The surface this binder covers on its target, a plasmid stabilization system protein from Sulfurimonas, is mostly helical, with a smaller share contributed by nearby strands. Greasy side chains, including two phenylalanines, sit there among acidic and basic ones, so a binder has both oily ground to cover and charges to answer. The binder is a nanobody, a single antibody domain that reaches its target mainly through three loops, CDR1, CDR2 and CDR3. Every structure and every outcome described here was computed; nothing was measured in a laboratory.

Target sequence: MRIVRSKKYTTSLQEIMKFISFDSKNRALGFRNQLDKQISNIVNMPYKCRKSIYFDDEDIRDLIYKGYTIVYKVDEEKSTITIAGIKKYKAEL

Starting nanobody sequence: QVQLVESGGGLVQAGGSLRLSCAASGRTDGIVVMGWFRQAPGKERESVAAILLSLGILHYADSVKGRFTISRDNSKNTVYLQMNSLKPEDTAVYYCAALANIDDDDGDGELYWGQGTQVTVSS

This is the structural model for those sequences.
């Protein structure tokens, strides 16, 4: 299976990277590197992550990393995993 | 391009409160992040608080968590820093900062600074 990153994901990630780098460029690079490693590992067990809480579809899954949710869809017919977006839980207050 | 004007600094006793304001003007539609840094005498400038404007994500330095709150007013291109339970260790020049995508999408954006406002906390 191959991984495809959507424009929505890429655009949101760029904004998040800028936000983290505002405080620390090294922390932003570490965040991206570890996130890319987590994403690349999805192909080993595409359904290991929980069913997405945002969609009623068994093929849409949520990868949780550092308080962010990465939403992806498994397309077995095309042998493709699409990284659809990245979100942060808007906590409390 | 982007101009930042801080206000609200001053002298306050320990345990007191201050509210800093930072008004942005110029090419404000490209601003991605706004926040506050501070620099005490003999120390390096350090991050205090920040907000990612598009997603509303907040960050605070550990030393100010629970005491300081960053907020924004979209209608005025203004961010605020509410500083409560102030300590002498909070004494510093406070700088507003903004990261903006003015010219292109290739780079990390440009960082703009205010002139700074002095905060002095006495015991």
């Amino acid at each position: 299976m191959r991984i495809v990153r959507s424009k929505k994901y890429t655009t949101s990630l760029q904004e998040i990277m800028k936000f983290i780098s505002f405080d620390s460029k090294n922390r932003a690079l570490g965040f991206r590197n570890q996130l890319d490693k987590q994403i690349s590992n999805i192909v080993n067990m595409p359904y290991k992550c929980r069913k997405s809480i945002y969609f009623d579809d068994e093929d849409i899954r949520d990868l949780i990393y550092k308080g962010y949710t990465i939403v992806y869809k498994v397309d077995e017919e095309k042998s493709t995993i699409t990284i659809a977006g990245i979100k942060k839980y808007k906590a409390e207050l | 391009q982007v101009q930042l004007v801080e206000s609200g600094g001053g002298l306050v006793q320990a345990g007191g409160s201050l509210r800093l304001s930072c008004a942005a003007s110029g090419r404000t539609d490209g601003i991605v992040v706004m926040g506050w840094f501070r620099q005490a005498p003999g120390k390096e400038r350090e991050s205090v608080a920040a907000i990612l404007l598009s997603l509303g994500i907040l960050h605070y330095a550990d030393s100010v968590k629970g005491r300081f709150t960053i907020s924004r007013d979209n209608s005025k291109n203004t961010v605020y820093l509410q500083m409560n339970s102030l300590k002498p260790e909070d004494t510093a020049v406070y700088y507003c900062a903004a990261l903006a995508n003015i010219d292109d999408d290739d780079g990390d954006g440009e960082l703009y600074w205010g002139q700074g406002t002095q905060v002095t906390v006495s015991s």

Residues are numbered sequentially along each chain, not by an antibody scheme. On the target, the helical part of the site comprises E15, I16, K18, F19, F22, D23 and R27, and the strands add Y68, I86, K87 and K88. In the starting model, the binder's CDR2 did much of the covering: L52 lay across E15, I16 and F19, L55 touched I16, I57 touched F19 and K88, H59 sat against F19 and D23, and S54 hydrogen-bonded to E15. V33 in CDR1 met F19 and F22. Around F22 also gathered A50, the framework residue F37, and A97, L99 and L111 of CDR3. N101 hydrogen-bonded to K18, and S47 to D23. This starting nanobody was the first reference, the design against which each change was judged.

The first design changed L55→F in CDR2. With L55→F, the binder was predicted to bind the target about as tightly as the reference did. The original leucine touched only I16 of the target, whereas the phenylalanine spread over S12, I16, Y68, I86, K87 and K88. A larger aromatic ring can reach more neighbors, but several of these are polar or charged, which may be why the wider contact brought no predicted gain. The reference kept L55.

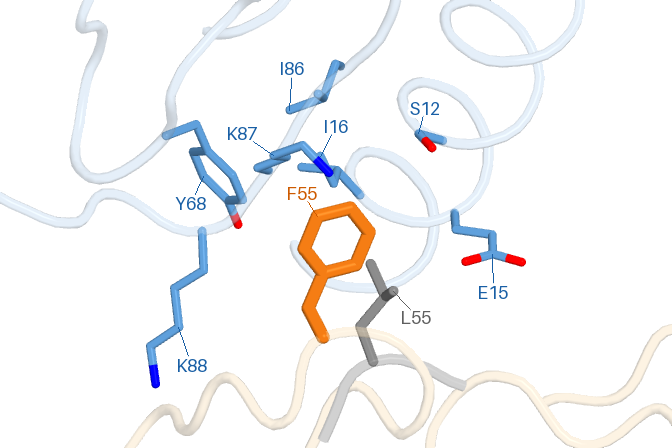
Close-up of L55→F, with the old side chain in gray, the new one in orange and target residues, among them I16, Y68 and K88, in blue. Throughout, dashed lines are the polar contacts of just the one model drawn; the description keeps to bonds found in a majority of the models.

The second design changed L52→Y, also in CDR2. Carrying L52→Y, the binder was predicted to bind far worse than the reference. The leucine had rested on E15, I16 and F19 of the target; for the tyrosine, the model offered no placement that could be trusted. Tyrosine is bulkier than leucine and carries a polar hydroxyl, so it was probably a poor substitute in a spot filled by a compact, oily side chain. L52 stayed in the reference.

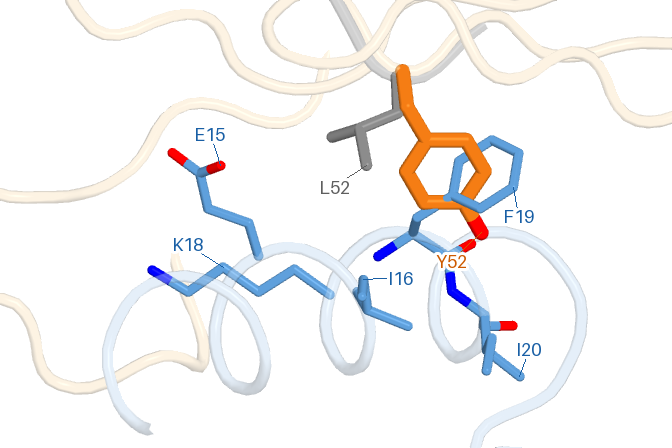
Close-up of L52→Y, laid onto the earlier design's pose, near E15, I16 and F19 of the target.

The next design combined S54→E + I57→F, both in CDR2. In the S54→E + I57→F variant, the bond with the target was predicted to be weaker than in the reference. Beforehand, S54 hydrogen-bonded to the target's E15, and I57 packed against F19 and K88. Neither replacement could be placed reliably. Glutamate would bring a negative charge toward the already negative E15, a likely source of repulsion, but the pair was tested together and the blame cannot be divided. Both original residues were kept.

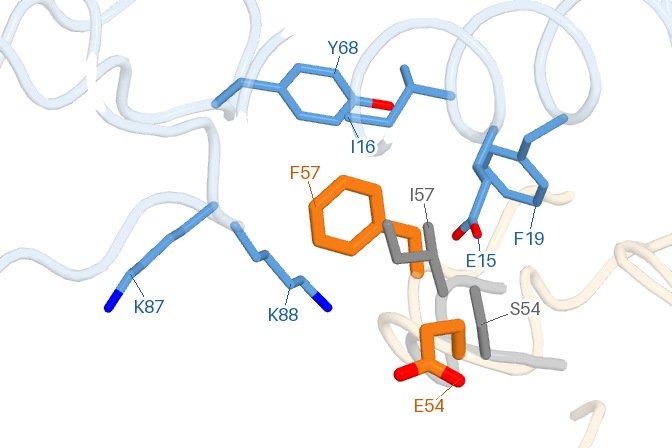
Close-up of S54→E + I57→F, with E15, F19 and K88 among the target residues drawn.

Another pair followed, A50→V + L52→V, again in CDR2. Predicted binding to the target after A50→V + L52→V was strongly reduced, tentatively. A50 had sat against the target's F22, while L52 covered E15, I16 and F19; the model gave no dependable position for either valine. One change enlarged a small side chain and the other shortened a longer one, so the fit may have suffered at both places, though the pair cannot show which mattered more. The reference was unchanged.

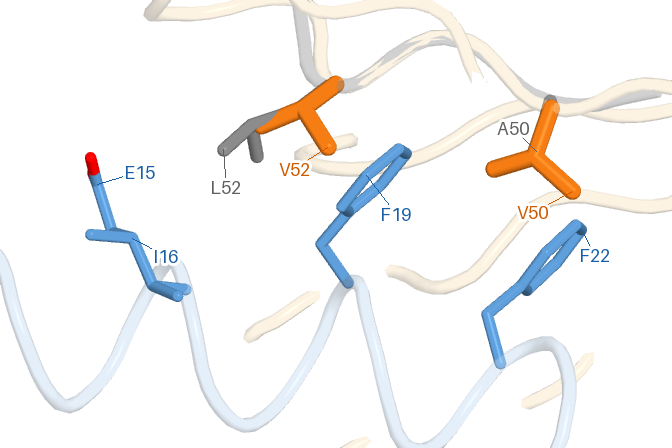
Close-up of A50→V + L52→V, laid onto the earlier design's pose, near I16, F19 and F22 of the target.

The fifth design joined L52→F + S54→A in CDR2. Our calculations indicated that L52→F + S54→A strongly disfavored complex formation with the target. The reference had L52 on E15, I16 and F19, and S54 in a hydrogen bond with E15. Alanine has no hydroxyl, so it could not have kept that bond through its side chain, and phenylalanine is bulkier than the leucine it replaced. Either could have contributed; neither was placed with confidence, and the effects were not separated. L52 and S54 remained.

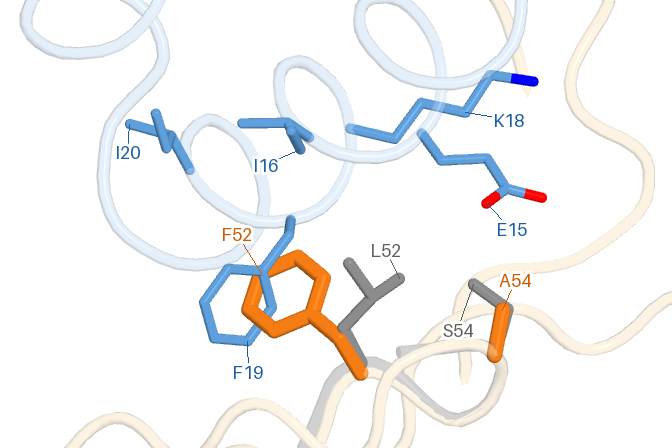
Close-up of L52→F + S54→A, laid onto the earlier design's pose, near E15, I16 and F19 of the target.

The sixth design returned to position 55 in CDR2 with L55→G. Computed L55→G vs. the reference: the predicted outcome was strongly negative for binding. Leucine had touched I16 of the target, and glycine has no side chain with which to do the same. The loss of that oily contact is a plausible reason, as is the extra flexibility glycine gives a loop, although the new pose was too uncertain to inspect. The reference kept its leucine.

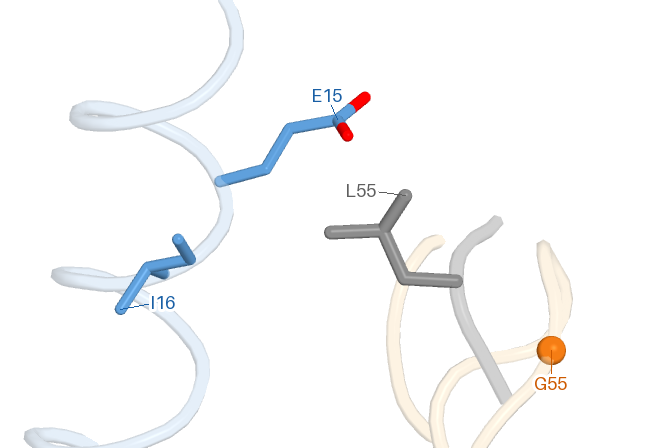
Close-up of L55→G, laid onto the earlier design's pose, near E15 and I16 of the target.

The seventh design placed a polar side chain at position 52 of CDR2, L52→Q. With L52→Q, the binder was predicted to bind the target less tightly. Glutamine is not far from leucine in size, but its end is an amide rather than a hydrocarbon. Where leucine had covered I16, F19 and part of E15, glutamine had no reliable placement. Burying a polar group against oily neighbors usually costs energy, which probably counted here. L52 was retained.

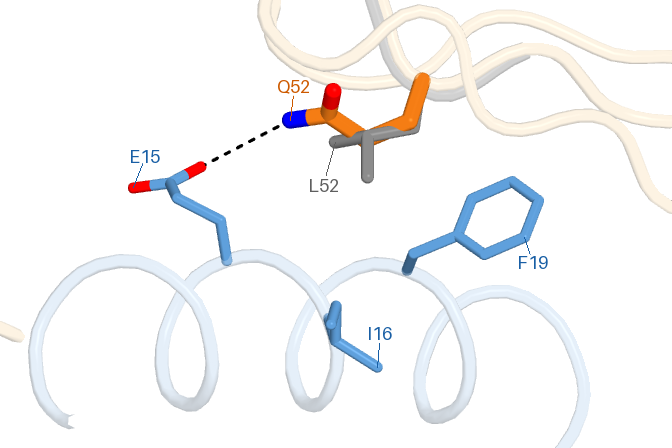
Close-up of L52→Q, near E15, I16 and F19 of the target.

The eighth design turned to CDR1 with V33→S. Carrying V33→S, the binder was predicted to bind worse than the reference. V33 had rested against both target phenylalanines, F19 and F22. Serine is smaller and polar, so it would offer those rings less oily surface, a likely reason for the decline. Its own contacts could not be read with confidence. V33 stayed.

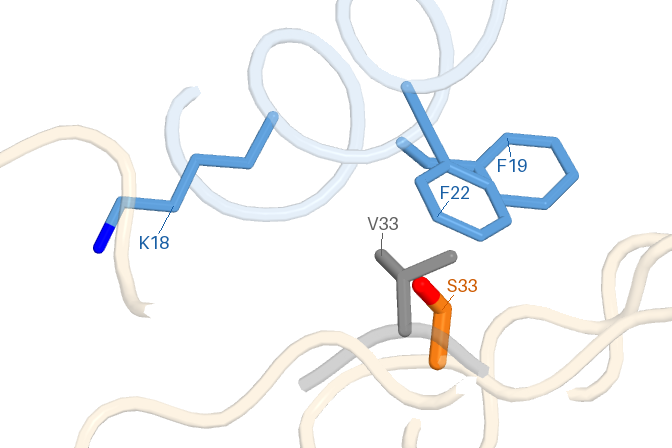
Close-up of V33→S, near K18, F19 and F22 of the target.

The ninth design changed I57→W in CDR2. In the I57→W variant, the bond with the target was predicted to be about as strong as in the reference. The tryptophan kept the isoleucine's contacts with F19 and K88 and added I16 and Y68. Elsewhere, the binder's V32 came to rest on K18, while N101 lost its hydrogen bond to that same lysine. The broader aromatic contact may have been offset by the lost bond, though the model does not prove such a balance. The reference kept I57.

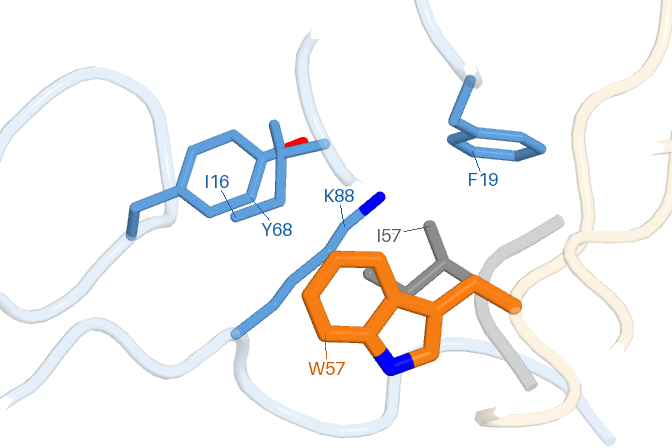
Close-up of I57→W, near I16, F19, Y68 and K88 of the target.

The tenth design changed L55→M in CDR2. Predicted binding to the target after L55→M was improved, tentatively. The listed contact was the same before and after: the side chain rested on the target's I16. Methionine is oily like leucine but longer and more flexible, so it may settle against the isoleucine more easily; the contacts themselves do not account for the gain. L55→M was carried forward, and the reference now had M55.

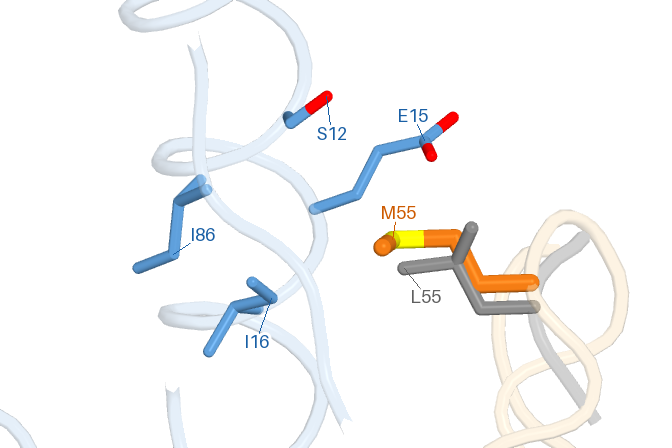
Close-up of L55→M, with I16 and I86 among the target residues drawn.

On that new reference, the eleventh design changed H59→I at the far end of CDR2. Our calculations indicated that H59→I strongly disfavored complex formation with the target. Histidine had sat against F19 and D23, one oily neighbor and one acidic. Isoleucine could suit the first but has no polar group to offer the second, which may explain much of the loss. No trustworthy position emerged for it. H59 was kept.

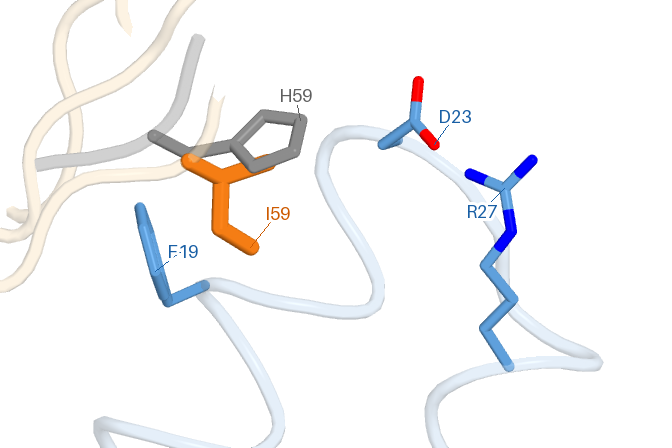
Close-up of H59→I, near F19, D23 and R27 of the target.

The twelfth design changed M34→I in CDR1. Computed M34→I vs. the reference: the predicted outcome was about flat for binding. Both side chains came only marginally close to the target's F22. Exchanging one oily residue for another at the fringe of the contact would be expected to matter little, and that fits the prediction. M34 stayed in place.

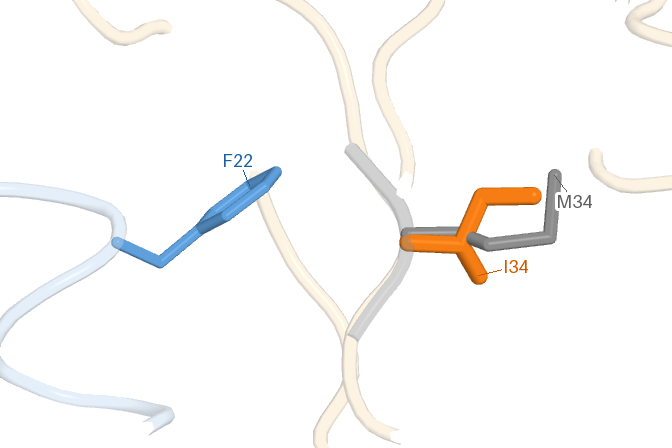
Close-up of M34→I, near F22 of the target.

The thirteenth design changed A97→V at the start of CDR3. With A97→V, the binder was predicted to bind the target less tightly. Alanine and valine both packed against F22, so the contact survived on paper. Valine is the larger of the two, and the extra bulk may have fitted less comfortably beside the ring. The reference kept A97.

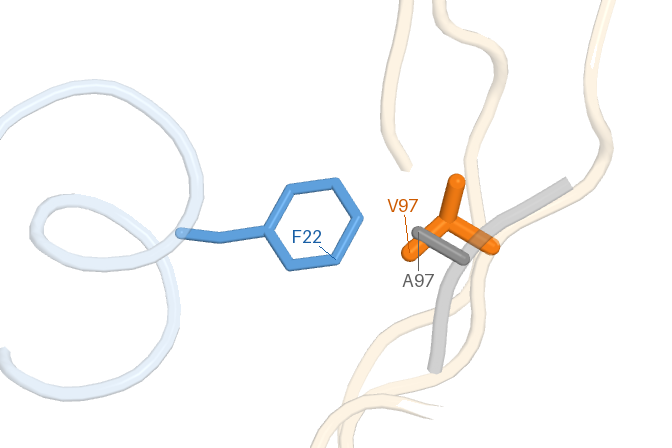
Close-up of A97→V, near F22 of the target.

The fourteenth design revisited position 33 in CDR1 with V33→W. Carrying V33→W, the binder was predicted to bind far worse than the reference. Valine had touched F19 and F22; tryptophan, although oily and aromatic, is much larger, and the model could not place it dependably. Its size is the likeliest obstacle. V33 remained.

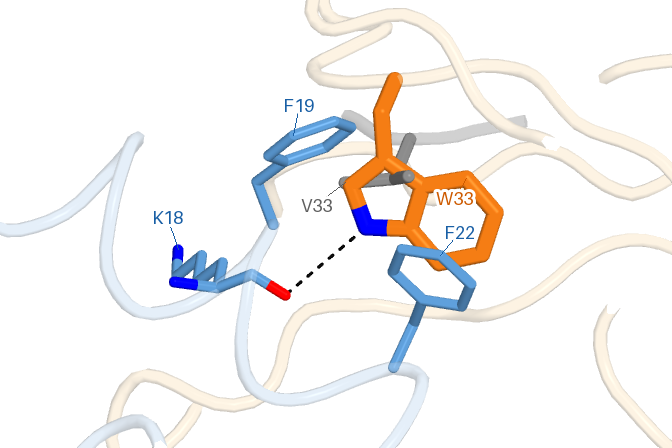
Close-up of V33→W, near K18, F19 and F22 of the target.

The fifteenth design paired two CDR3 changes, G107→L + G109→S. In the G107→L + G109→S variant, the bond with the target was predicted to be stronger than in the reference. Neither new side chain held a steady contact with the target; G107 had only grazed K18 before, and G109 had touched nothing. The one recorded gain lay in CDR1, where V32 came to rest on K18. Replacing two glycines may have made the loop less flexible, but the contacts do not establish this, and the credit cannot be divided. Both changes were carried forward alongside M55.

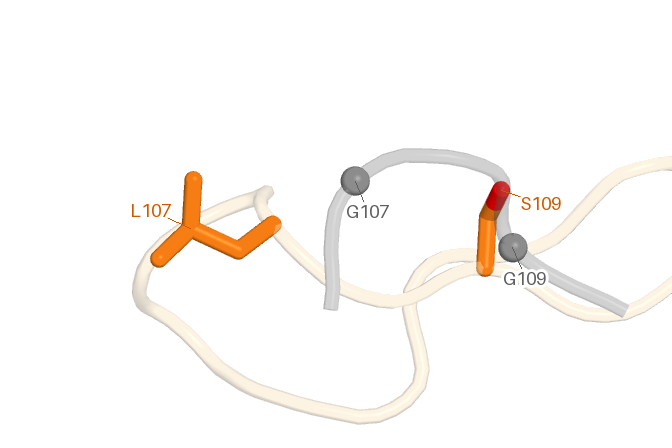
Close-up of G107→L + G109→S in CDR3, where no target residue lies close enough to be drawn.

The sixteenth design took the new residue at 107 in CDR3 and changed it, L107→D. Predicted binding to the target after L107→D was about unchanged, tentatively. Leucine had no lasting contact with the target, and aspartate only skimmed Q14. A side chain this far out on the edge has little to gain or lose, whether oily or charged, which fits the level result. The reference kept L107.

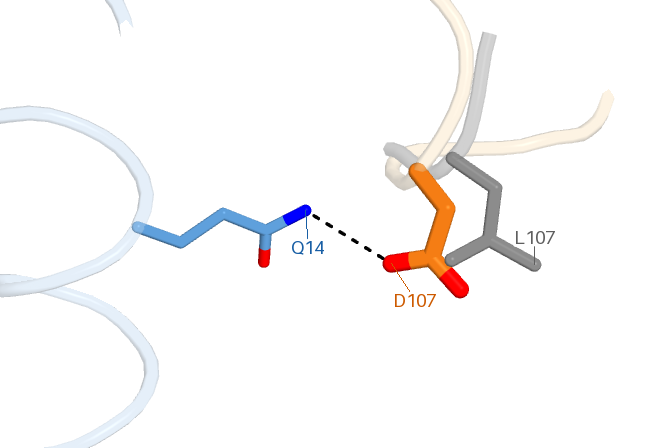
Close-up of L107→D, near Q14 of the target.

The seventeenth design changed I57→V in CDR2. Our calculations indicated that I57→V favored complex formation with the target. Valine kept the contacts with F19 and K88 and added Y68. Nearby, the backbone of G56 formed a hydrogen bond to K88, and S47 packed on D23, while V32 let go of K18. The slightly smaller side chain may have let the loop settle closer to the strands. I57→V was carried forward, joining M55, L107 and S109 in the reference.

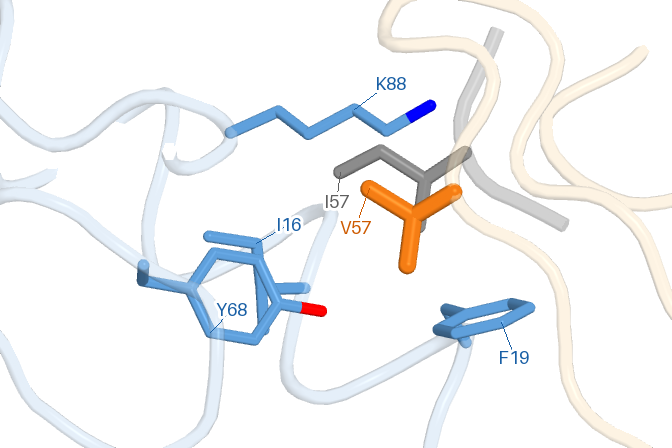
Close-up of I57→V, near I16, F19, Y68 and K88 of the target.

The eighteenth design changed I102→Y in CDR3. Computed I102→Y vs. the reference: the predicted outcome was negative for binding. Residue 102 had no steady contact with the target in either form. Around it, S109 gained a hydrogen bond to K18, but L111 lost its packing on F22. Tyrosine's greater bulk and polarity may have disturbed the loop, costing an oily contact that the new bond did not repay. I102 was retained.

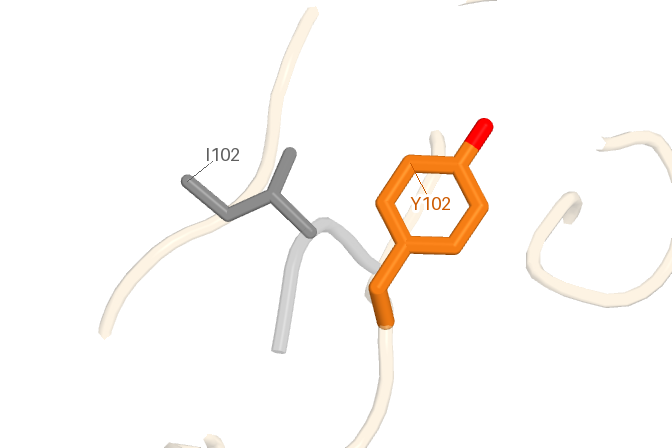
Close-up of I102→Y, with the old binder laid onto the new pose and no target residue close enough to be drawn.

The nineteenth design changed G35→Y in CDR1. With G35→Y, the binder was predicted to bind the target far less tightly. Glycine had only grazed F22, and tyrosine packed on it fully. M55 also picked up I86, but V33 lost F22, and S47 lost both its hydrogen bond to D23 and its packing there. A large ring in place of glycine probably pushed neighboring residues out of position. G35 was kept.

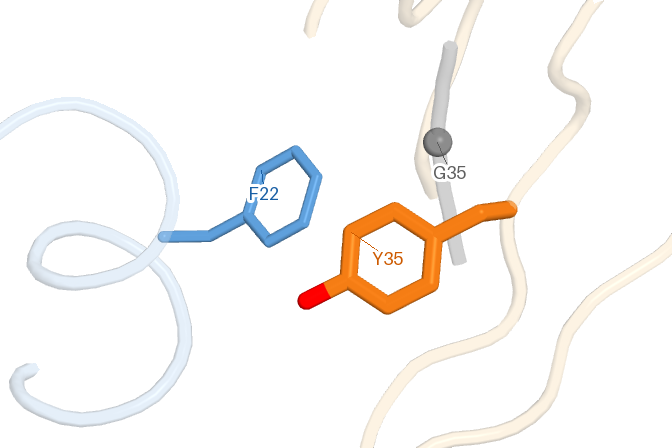
Close-up of G35→Y, near F22 of the target.

The best design overall was therefore the reference carrying L55→M, G107→L, G109→S and I57→V, predicted to bind far better than the starting nanobody.

Final nanobody sequence: QVQLVESGGGLVQAGGSLRLSCAASGRTDGIVVMGWFRQAPGKERESVAAILLSMGVLHYADSVKGRFTISRDNSKNTVYLQMNSLKPEDTAVYYCAALANIDDDDLDSELYWGQGTQVTVSS

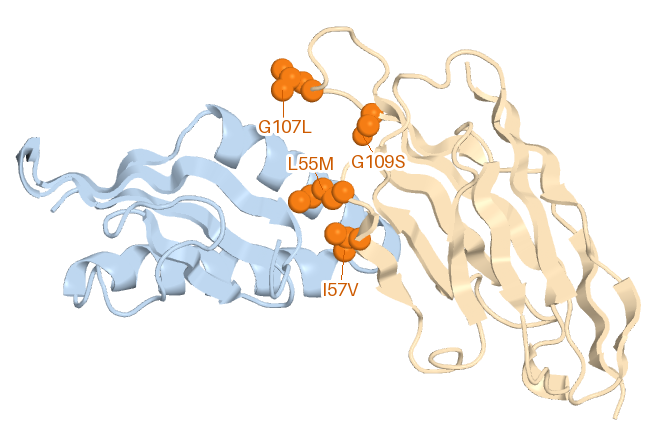
The whole final complex, with the target in pale blue, the binder in pale orange and the side chains that differ from the start shown as orange spheres.

What this target seems to want, so far as the predictions go, is a closely fitted oily core with polar contacts around it. The core is built on the target's I16, F19 and F22. At position 52, the predictions favor leucine: tyrosine and glutamine each lowered predicted binding alone, and valine and phenylalanine did so in pairs. At 33, valine is favored over both a small polar serine and a bulky tryptophan. Near F22, alanine at 97 did better than valine, and glycine at 35 far better than tyrosine, so added bulk is best avoided there even when it gains contact. A50 probably belongs to the same tight region, but it was tested only alongside L52.

Toward the strands, the needs are looser but still real. Position 55 calls for an oily side chain: methionine was favored, leucine and phenylalanine came out about level with each other, and glycine did badly. At 57, valine was favored, with isoleucine and tryptophan about level; phenylalanine was tried only beside S54→E, so its own effect is unknown.

The polar partners deserve protection. H59 answers D23 and R27 in the final model, and isoleucine there was strongly disfavored. S54 bonds to E15, and both pairs that replaced it fared worse, though neither proves its worth alone. S47 with D23, and N101 and the backbone of D106 with K18, complete the pattern but were never changed directly. In CDR3, I102 is favored over tyrosine even without touching the target. The gain from L107 and S109 belongs to the pair, and aspartate did about as well as leucine at 107, so that position seems forgiving. The general advice the predictions favor is to keep the core oily and snug, match the charges at its rim, and not assume that more contact means better binding.